The target is mannitol-specific phosphotransferase enzyme IIA component from Micrococcales.

Target sequence: MSAENTAADSTAADTSSEILQPTNVIARGTATSRDEAIREAGQLLVASGAVRADYIDSMFEREASVSTYMGNYLAIPHGTNKAKESILRSSLSIVRYPEPIDWNGKPVRFAVGIAGLNNEHLQILSKIAVVFSDEDEVQRLLDAGSSEEMFTLLEEVNEP

Starting nanobody, numbered sequentially like the target: QVQLQESGGGLVQPGGSLRLSCAASGSISIVLEEGWYRQVPGKERELVATIYLAGGTDFADSARGRFTISRGNAKNTVYLQMNNLKPEDTAVYYCWSLQFNYYLEETWGQGTQVTVSS

A model of the two together, with the target as the first chain:
Amino acid sequence: MSAENTAADSTAADTSSEILQPTNVIARGTATSRDEAIREAGQLLVASGAVRADYIDSMFEREASVSTYMGNYLAIPHGTNKAKESILRSSLSIVRYPEPIDWNGKPVRFAVGIAGLNNEHLQILSKIAVVFSDEDEVQRLLDAGSSEEMFTLLEEVNEP
Amino acid sequence: QVQLQESGGGLVQPGGSLRLSCAASGSISIVLEEGWYRQVPGKERELVATIYLAGGTDFADSARGRFTISRGNAKNTVYLQMNNLKPEDTAVYYCWSLQFNYYLEETWGQGTQVTVSS
């Protein structure tokens, strides 16, 4: 007979860790420039508690060294290696723009902010790459009518 | 550490073709961007062609329309197909890879000579 039906104290060993939270998916971003888009994506990471505010400065520094444009309307703004101490947990933000942002002459409709702790960033980037290298999936993301629909299309990012 | 090894360079007559290969070995990482640069002695390296993580390509004006870039099936190889080669394409060609592991890491190959002469 089970004697314990009380809510268990879950530990860090839980298999479920949300890298992308629904509140970090924005279907209609407000930025109209590259730097505004980087700040918008970074501020979601700050607001969700994944990074300290100075991480955003490092995101600008990283973009200035080598652009984070990745093709198929995608940019992946993230911080420099020096900023890893400002990362508190692995997290993503994704902001879709109604009009392409001029990203050093390239069209960006999705700014995906990334904070990766240890090796978790590799799994995250791998899943983002699968989605955005598929033109049909990118079109579905472009056509999504809401942030909830976008989140559903990206839900497998959160699988282990 | 990732290591890049070029092959396929050599001597070719004007109007000819060469296919360069770049094989990557070493660590497990995500390749954000990869491609080819070239260098004429006494000048800085210049972009020839790249392919991005999410697809799409970019070419120097001098290469556009004559060169193509592609990935091999195994994802550890990138190819540069060079057609209608001209003497001004003579250079050392370097494979280049921008990778995201725990941090951003840039890797260069040792280079392969391409010589276009009559």

All structures and changes in binding described here are computed predictions, not measurements.

## Design 1: Y52V/D58Y

Y52V/D58Y likely makes a far poorer binder than the starting nanobody, our first template. In the template's CDR2, Y52 lies against target Y69, M70 and G71, while D58 forms a salt bridge with target K106. The variant has no reliable pose, so its contacts cannot be read. Losing the ring, the charge or both may be responsible.

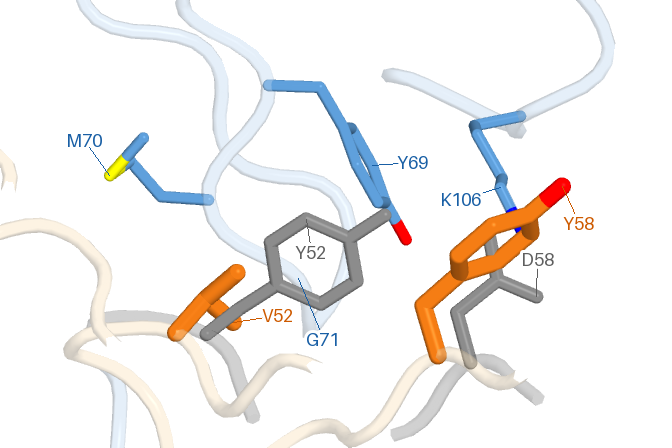
Y52V/D58Y near target Y69, M70, G71 and K106, with old side chains in gray, new ones in orange and target residues in blue. In every panel, a dashed line is a polar contact in that particular model; the discussion ignores those that don't recur across predictions.

## Design 2: Y103E

Relative to the template, Y103E is predicted to favor complex formation. Tyrosine and glutamate both rest against target N81 from this CDR3 position, so the contacts do not explain the gain, although a carboxylate may suit that polar neighbor. This design becomes the template.

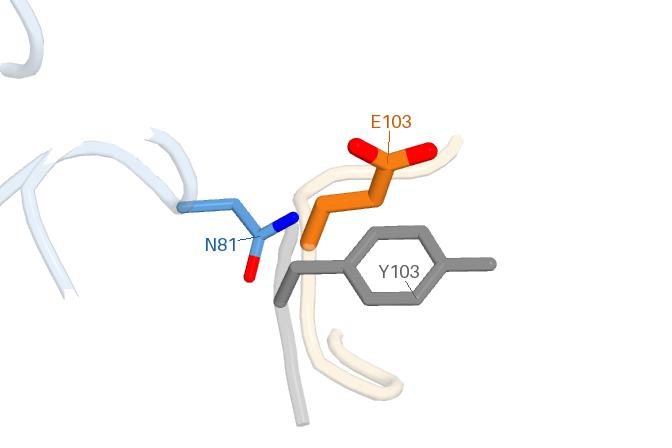
Y103E beside target N81.

## Design 3: A54L/L104E

The A54L/L104E variant is expected to bind the target better. In CDR2, L54 keeps alanine's backbone hydrogen bond with target M70 and extends its packing to target L74 and S133. In CDR3, L104 lay against target R62 and V66, whereas E104 makes a salt bridge with R62 and a hydrogen bond to target H78. Fuller packing and charge pairing could each help, and both substitutions are carried forward.

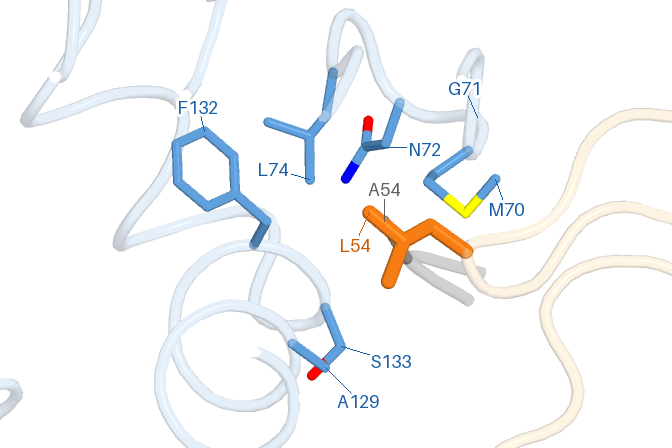
A54L among target M70, G71, N72, L74, A129, F132 and S133.

## Design 4: E33R/F100Y

Set against the template, E33R/F100Y shows superior predicted binding. Binder position 33, in CDR1, only grazes the target before and after. In CDR3, Y100 keeps phenylalanine's contacts with target H121 and L125 but trades H78 for L122, and binder E104 gains a backbone hydrogen bond to target N81. The ring may sit better against the helix, though its effect is not isolated. Both substitutions join the template.

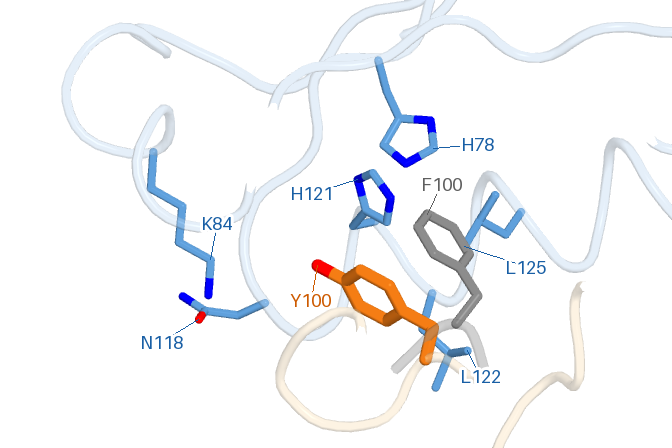
F100Y with target H78, K84, N118, H121, L122 and L125.

## Design 5: L98K/Y100F

The L98K/Y100F change decreases the binder's predicted affinity. K98 still touches target V66, but brings a charge to a nonpolar contact. F100 adds target I76 and H78 to its neighbors, while binder E104 loses its hydrogen bonds to target H78 and N81. The added packing apparently fails to compensate, and the template stays.

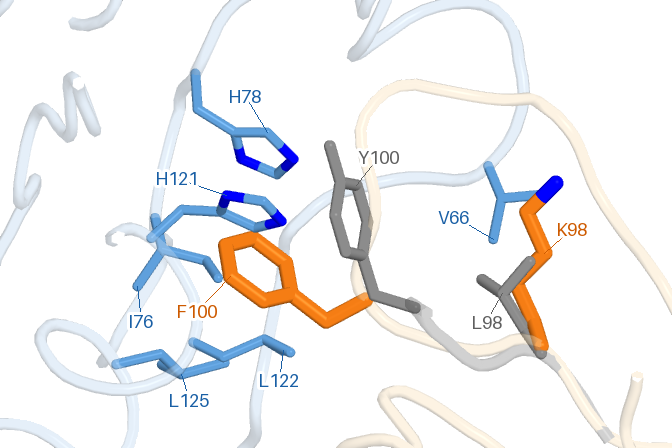
L98K/Y100F, with the old binder laid onto the new pose, near target V66, I76, H78, H121, L122 and L125.

## Design 6: I30N/E104D

With I30N/E104D, the nanobody is likely a much poorer binder than the template. In CDR1, I30 covers target L122 and L125, while polar N30 reaches only L122. D104 keeps the negative charge but holds none of glutamate's contacts with target R62, H78 and N81, perhaps because it is one carbon shorter. Either loss could be costly.

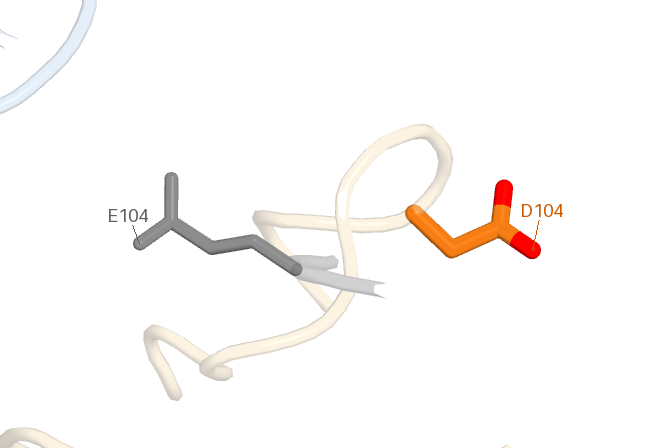
E104D, with the old binder laid onto the new pose and no target residue close enough to be drawn.

## Design 7: L32K

L32K seems, in the model, to strongly disfavor complex formation. L32, in CDR1, nestles against target M70 and L125. Lysine keeps M70 and hydrogen-bonds to the backbone of target S67, but leaves L125 and brings its positive charge close to target R62. Repulsion and lost nonpolar packing probably outweigh the new bond.

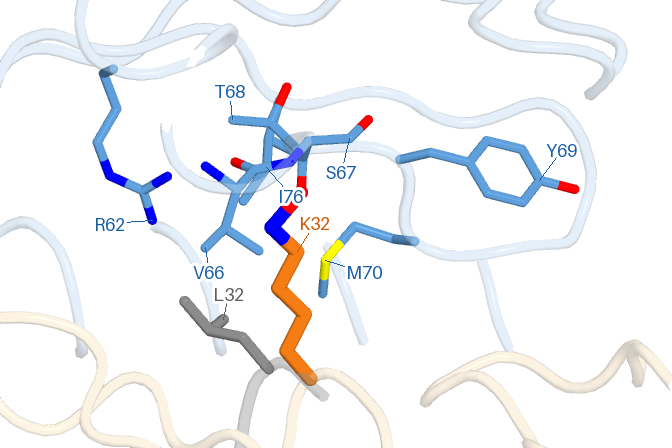
L32K near target R62, V66, S67, T68, Y69, M70 and I76.

## Design 8: R33L/Y102T

The R33L/Y102T variant is predicted to bind about as well as the template. Like arginine, L33 merely brushes target V66. In CDR3, T102 replaces tyrosine's glancing contact with target K84 with a backbone hydrogen bond. Both positions appear tolerant, unless opposing effects cancel. Neither substitution is kept.

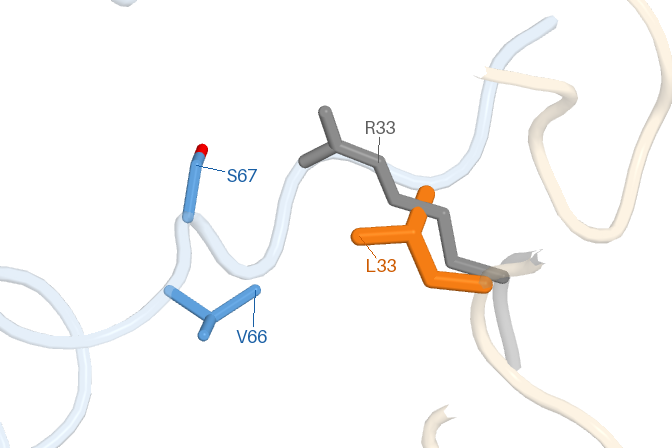
R33L beside target V66 and S67.

## Design 9: L54A/E103G

When L54A/E103G is compared with the template, its computed binding is inferior. A54 retains the backbone bond with target M70, but its packing shrinks to target G71 and F132. G103 no longer holds target N81. This fits the earlier gains from leucine and glutamate at these positions, without showing which matters more.

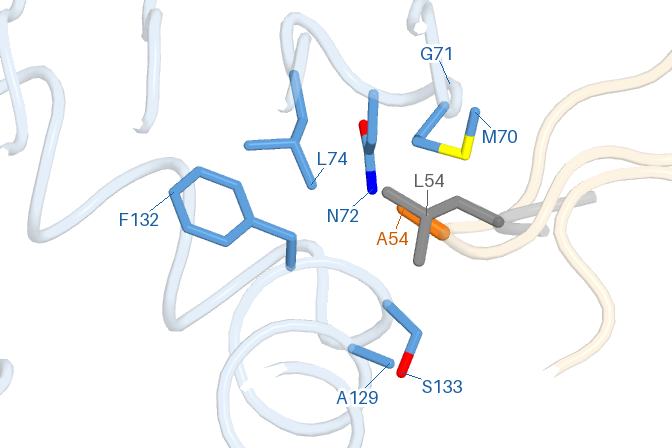
L54A among target M70, G71, N72, L74, A129, F132 and S133.

## Design 10: L98I

Within the binder, L98I lowers predicted affinity for the target. Both isomers touch target V66, but with isoleucine, binder E104 loses its hydrogen bonds to target H78 and N81. Branching nearer the backbone may shift CDR3, which suggests that being nonpolar is not enough here.

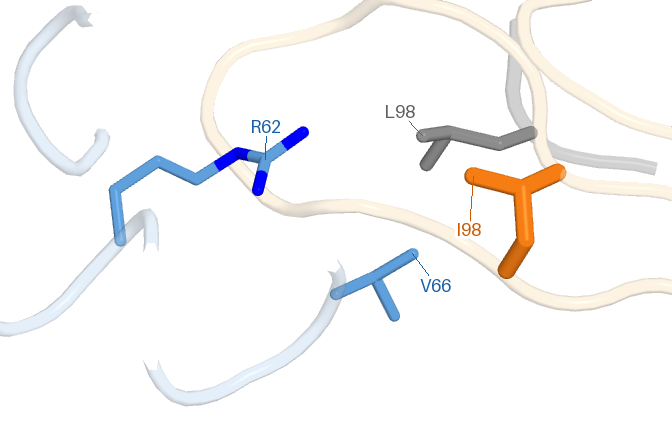
L98I near target R62 and V66.

## Design 11: Y100N/Y102F

Y100N/Y102F likely yields a far poorer binder than the template. Y100 spans target H121, L122 and L125, whereas N100 keeps only L125. F102 finds target N81 and H121 in place of K84, and binder E104 again loses its bonds to target H78 and N81. A small polar residue probably covers the helix poorly, though F102 may share the blame.

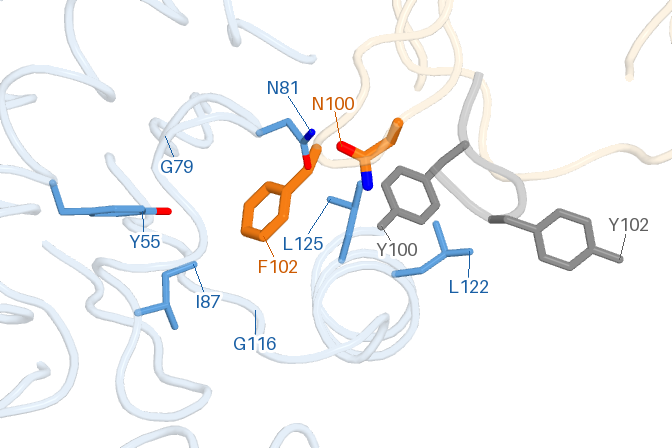
Y100N/Y102F, with the old binder laid onto the new pose, near target Y55, G79, N81, I87, G116, L122 and L125.

## Design 12: L53F

Relative to the template, L53F is expected to disfavor complex formation. The larger CDR2 side chain keeps leucine's contact with target M70 and adds target A129. Elsewhere, binder Y100 loses target L122, and binder E104 its backbone bond to target N81. The extra bulk may nudge the nanobody out of position.

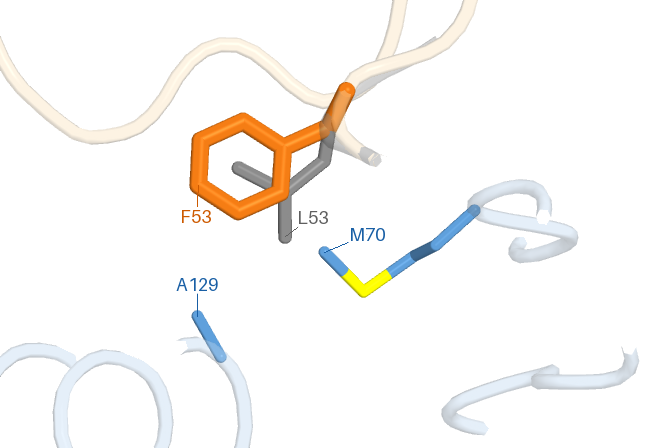
L53F beside target M70 and A129.

## Design 13: Y52R/Y100I

The Y52R/Y100I variant binds much worse in the prediction. R52 stays against target Y69 and M70 and hydrogen-bonds to the Y69 backbone, but gives up tyrosine's contact with target K106, a like charge. I100 touches the same target residues as Y100, namely H121, L122 and L125. These modest changes hardly explain so large a drop, but ring shape may matter at either site.

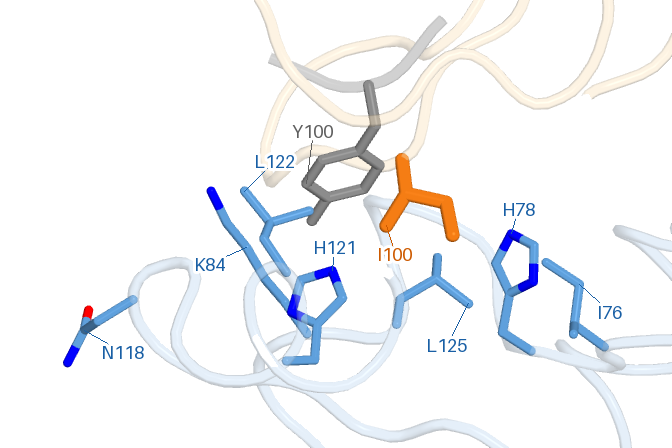
Y100I with target I76, H78, K84, N118, H121, L122 and L125.

## Design 14: G56D/Y102E

Against the template, the modelled binding of G56D/Y102E is superior. G56, in CDR2, has no lasting contact, whereas D56 hydrogen-bonds to target Y69 and takes over the salt bridge to target K106 from binder D58. Binder T57 also gains a backbone hydrogen bond to K106. E102 makes a backbone bond to target K84, as T102 did in a design with no predicted gain. That hints at D56, although the charge of E102 may also help. Both are carried forward.

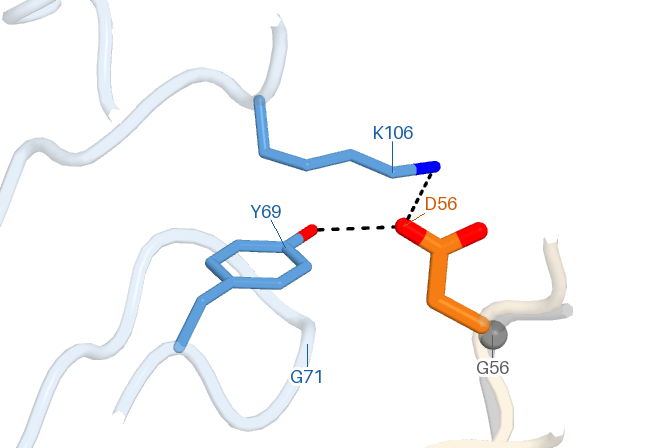
G56D near target Y69, G71 and K106.

## Design 15: R33W/E104Y

The R33W/E104Y change sharply decreases predicted affinity. W33 presses on target V66, which arginine only skimmed. Y104 keeps the hydrogen bonds to target H78 and N81 and reaches target H121 and L125, but the salt bridge with target R62 is gone. As in design 6, losing that bridge accompanies a large drop, though both designs carry a second substitution.

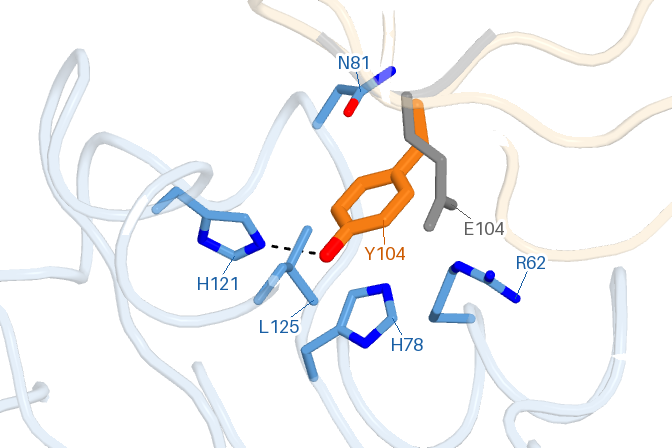
E104Y among target R62, H78, N81, H121 and L125.

## The resulting nanobody

Design 14 is the best overall, carrying E33R/A54L/G56D/F100Y/Y102E/Y103E/L104E. Its modelled interface is confident, and it is predicted to bind far better than the starting nanobody.

Final sequence: QVQLQESGGGLVQPGGSLRLSCAASGSISIVLREGWYRQVPGKERELVATIYLLGDTDFADSARGRFTISRGNAKNTVYLQMNNLKPEDTAVYYCWSLQYNEEEEETWGQGTQVTVSS

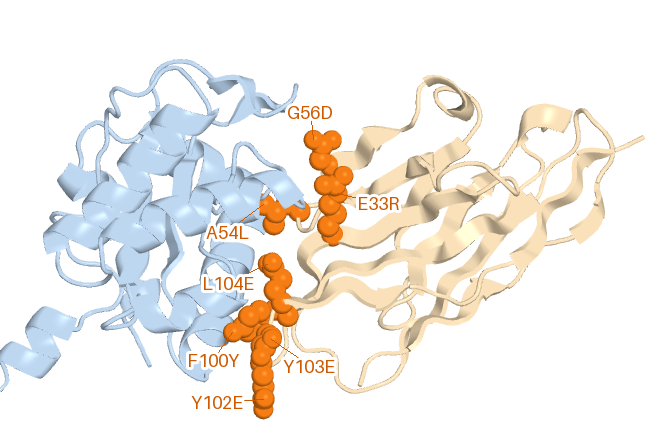
The final complex, with the target in pale blue, the binder in pale orange and the side chains that differ from the start as orange spheres.

## What this target wants

The predictions favor close-fitting nonpolar side chains at the core. Binder I30 and Y100 cover the target helix around L122 and L125. Binder L32, Y52, L53 and L54 gather around target M70, with L54 reaching L74 and F132, and binder L98 meets target V66.

Around that core, they favor acidic residues: binder E104 for target R62 and H78, binder D56 for target K106 and Y69, and binder E103 beside target N81. Binder positions 33 and 102 look more permissive. Many of these preferences come from paired substitutions and remain tentative.

The clearest things to avoid are lysine at binder position 32, phenylalanine at 53 and isoleucine at 98, each predicted to weaken binding on its own. Designs that remove the ring at 52 or 100, or replace E104, also fare much worse in the models. A new contact seems to be worth little if it unsettles those already in place.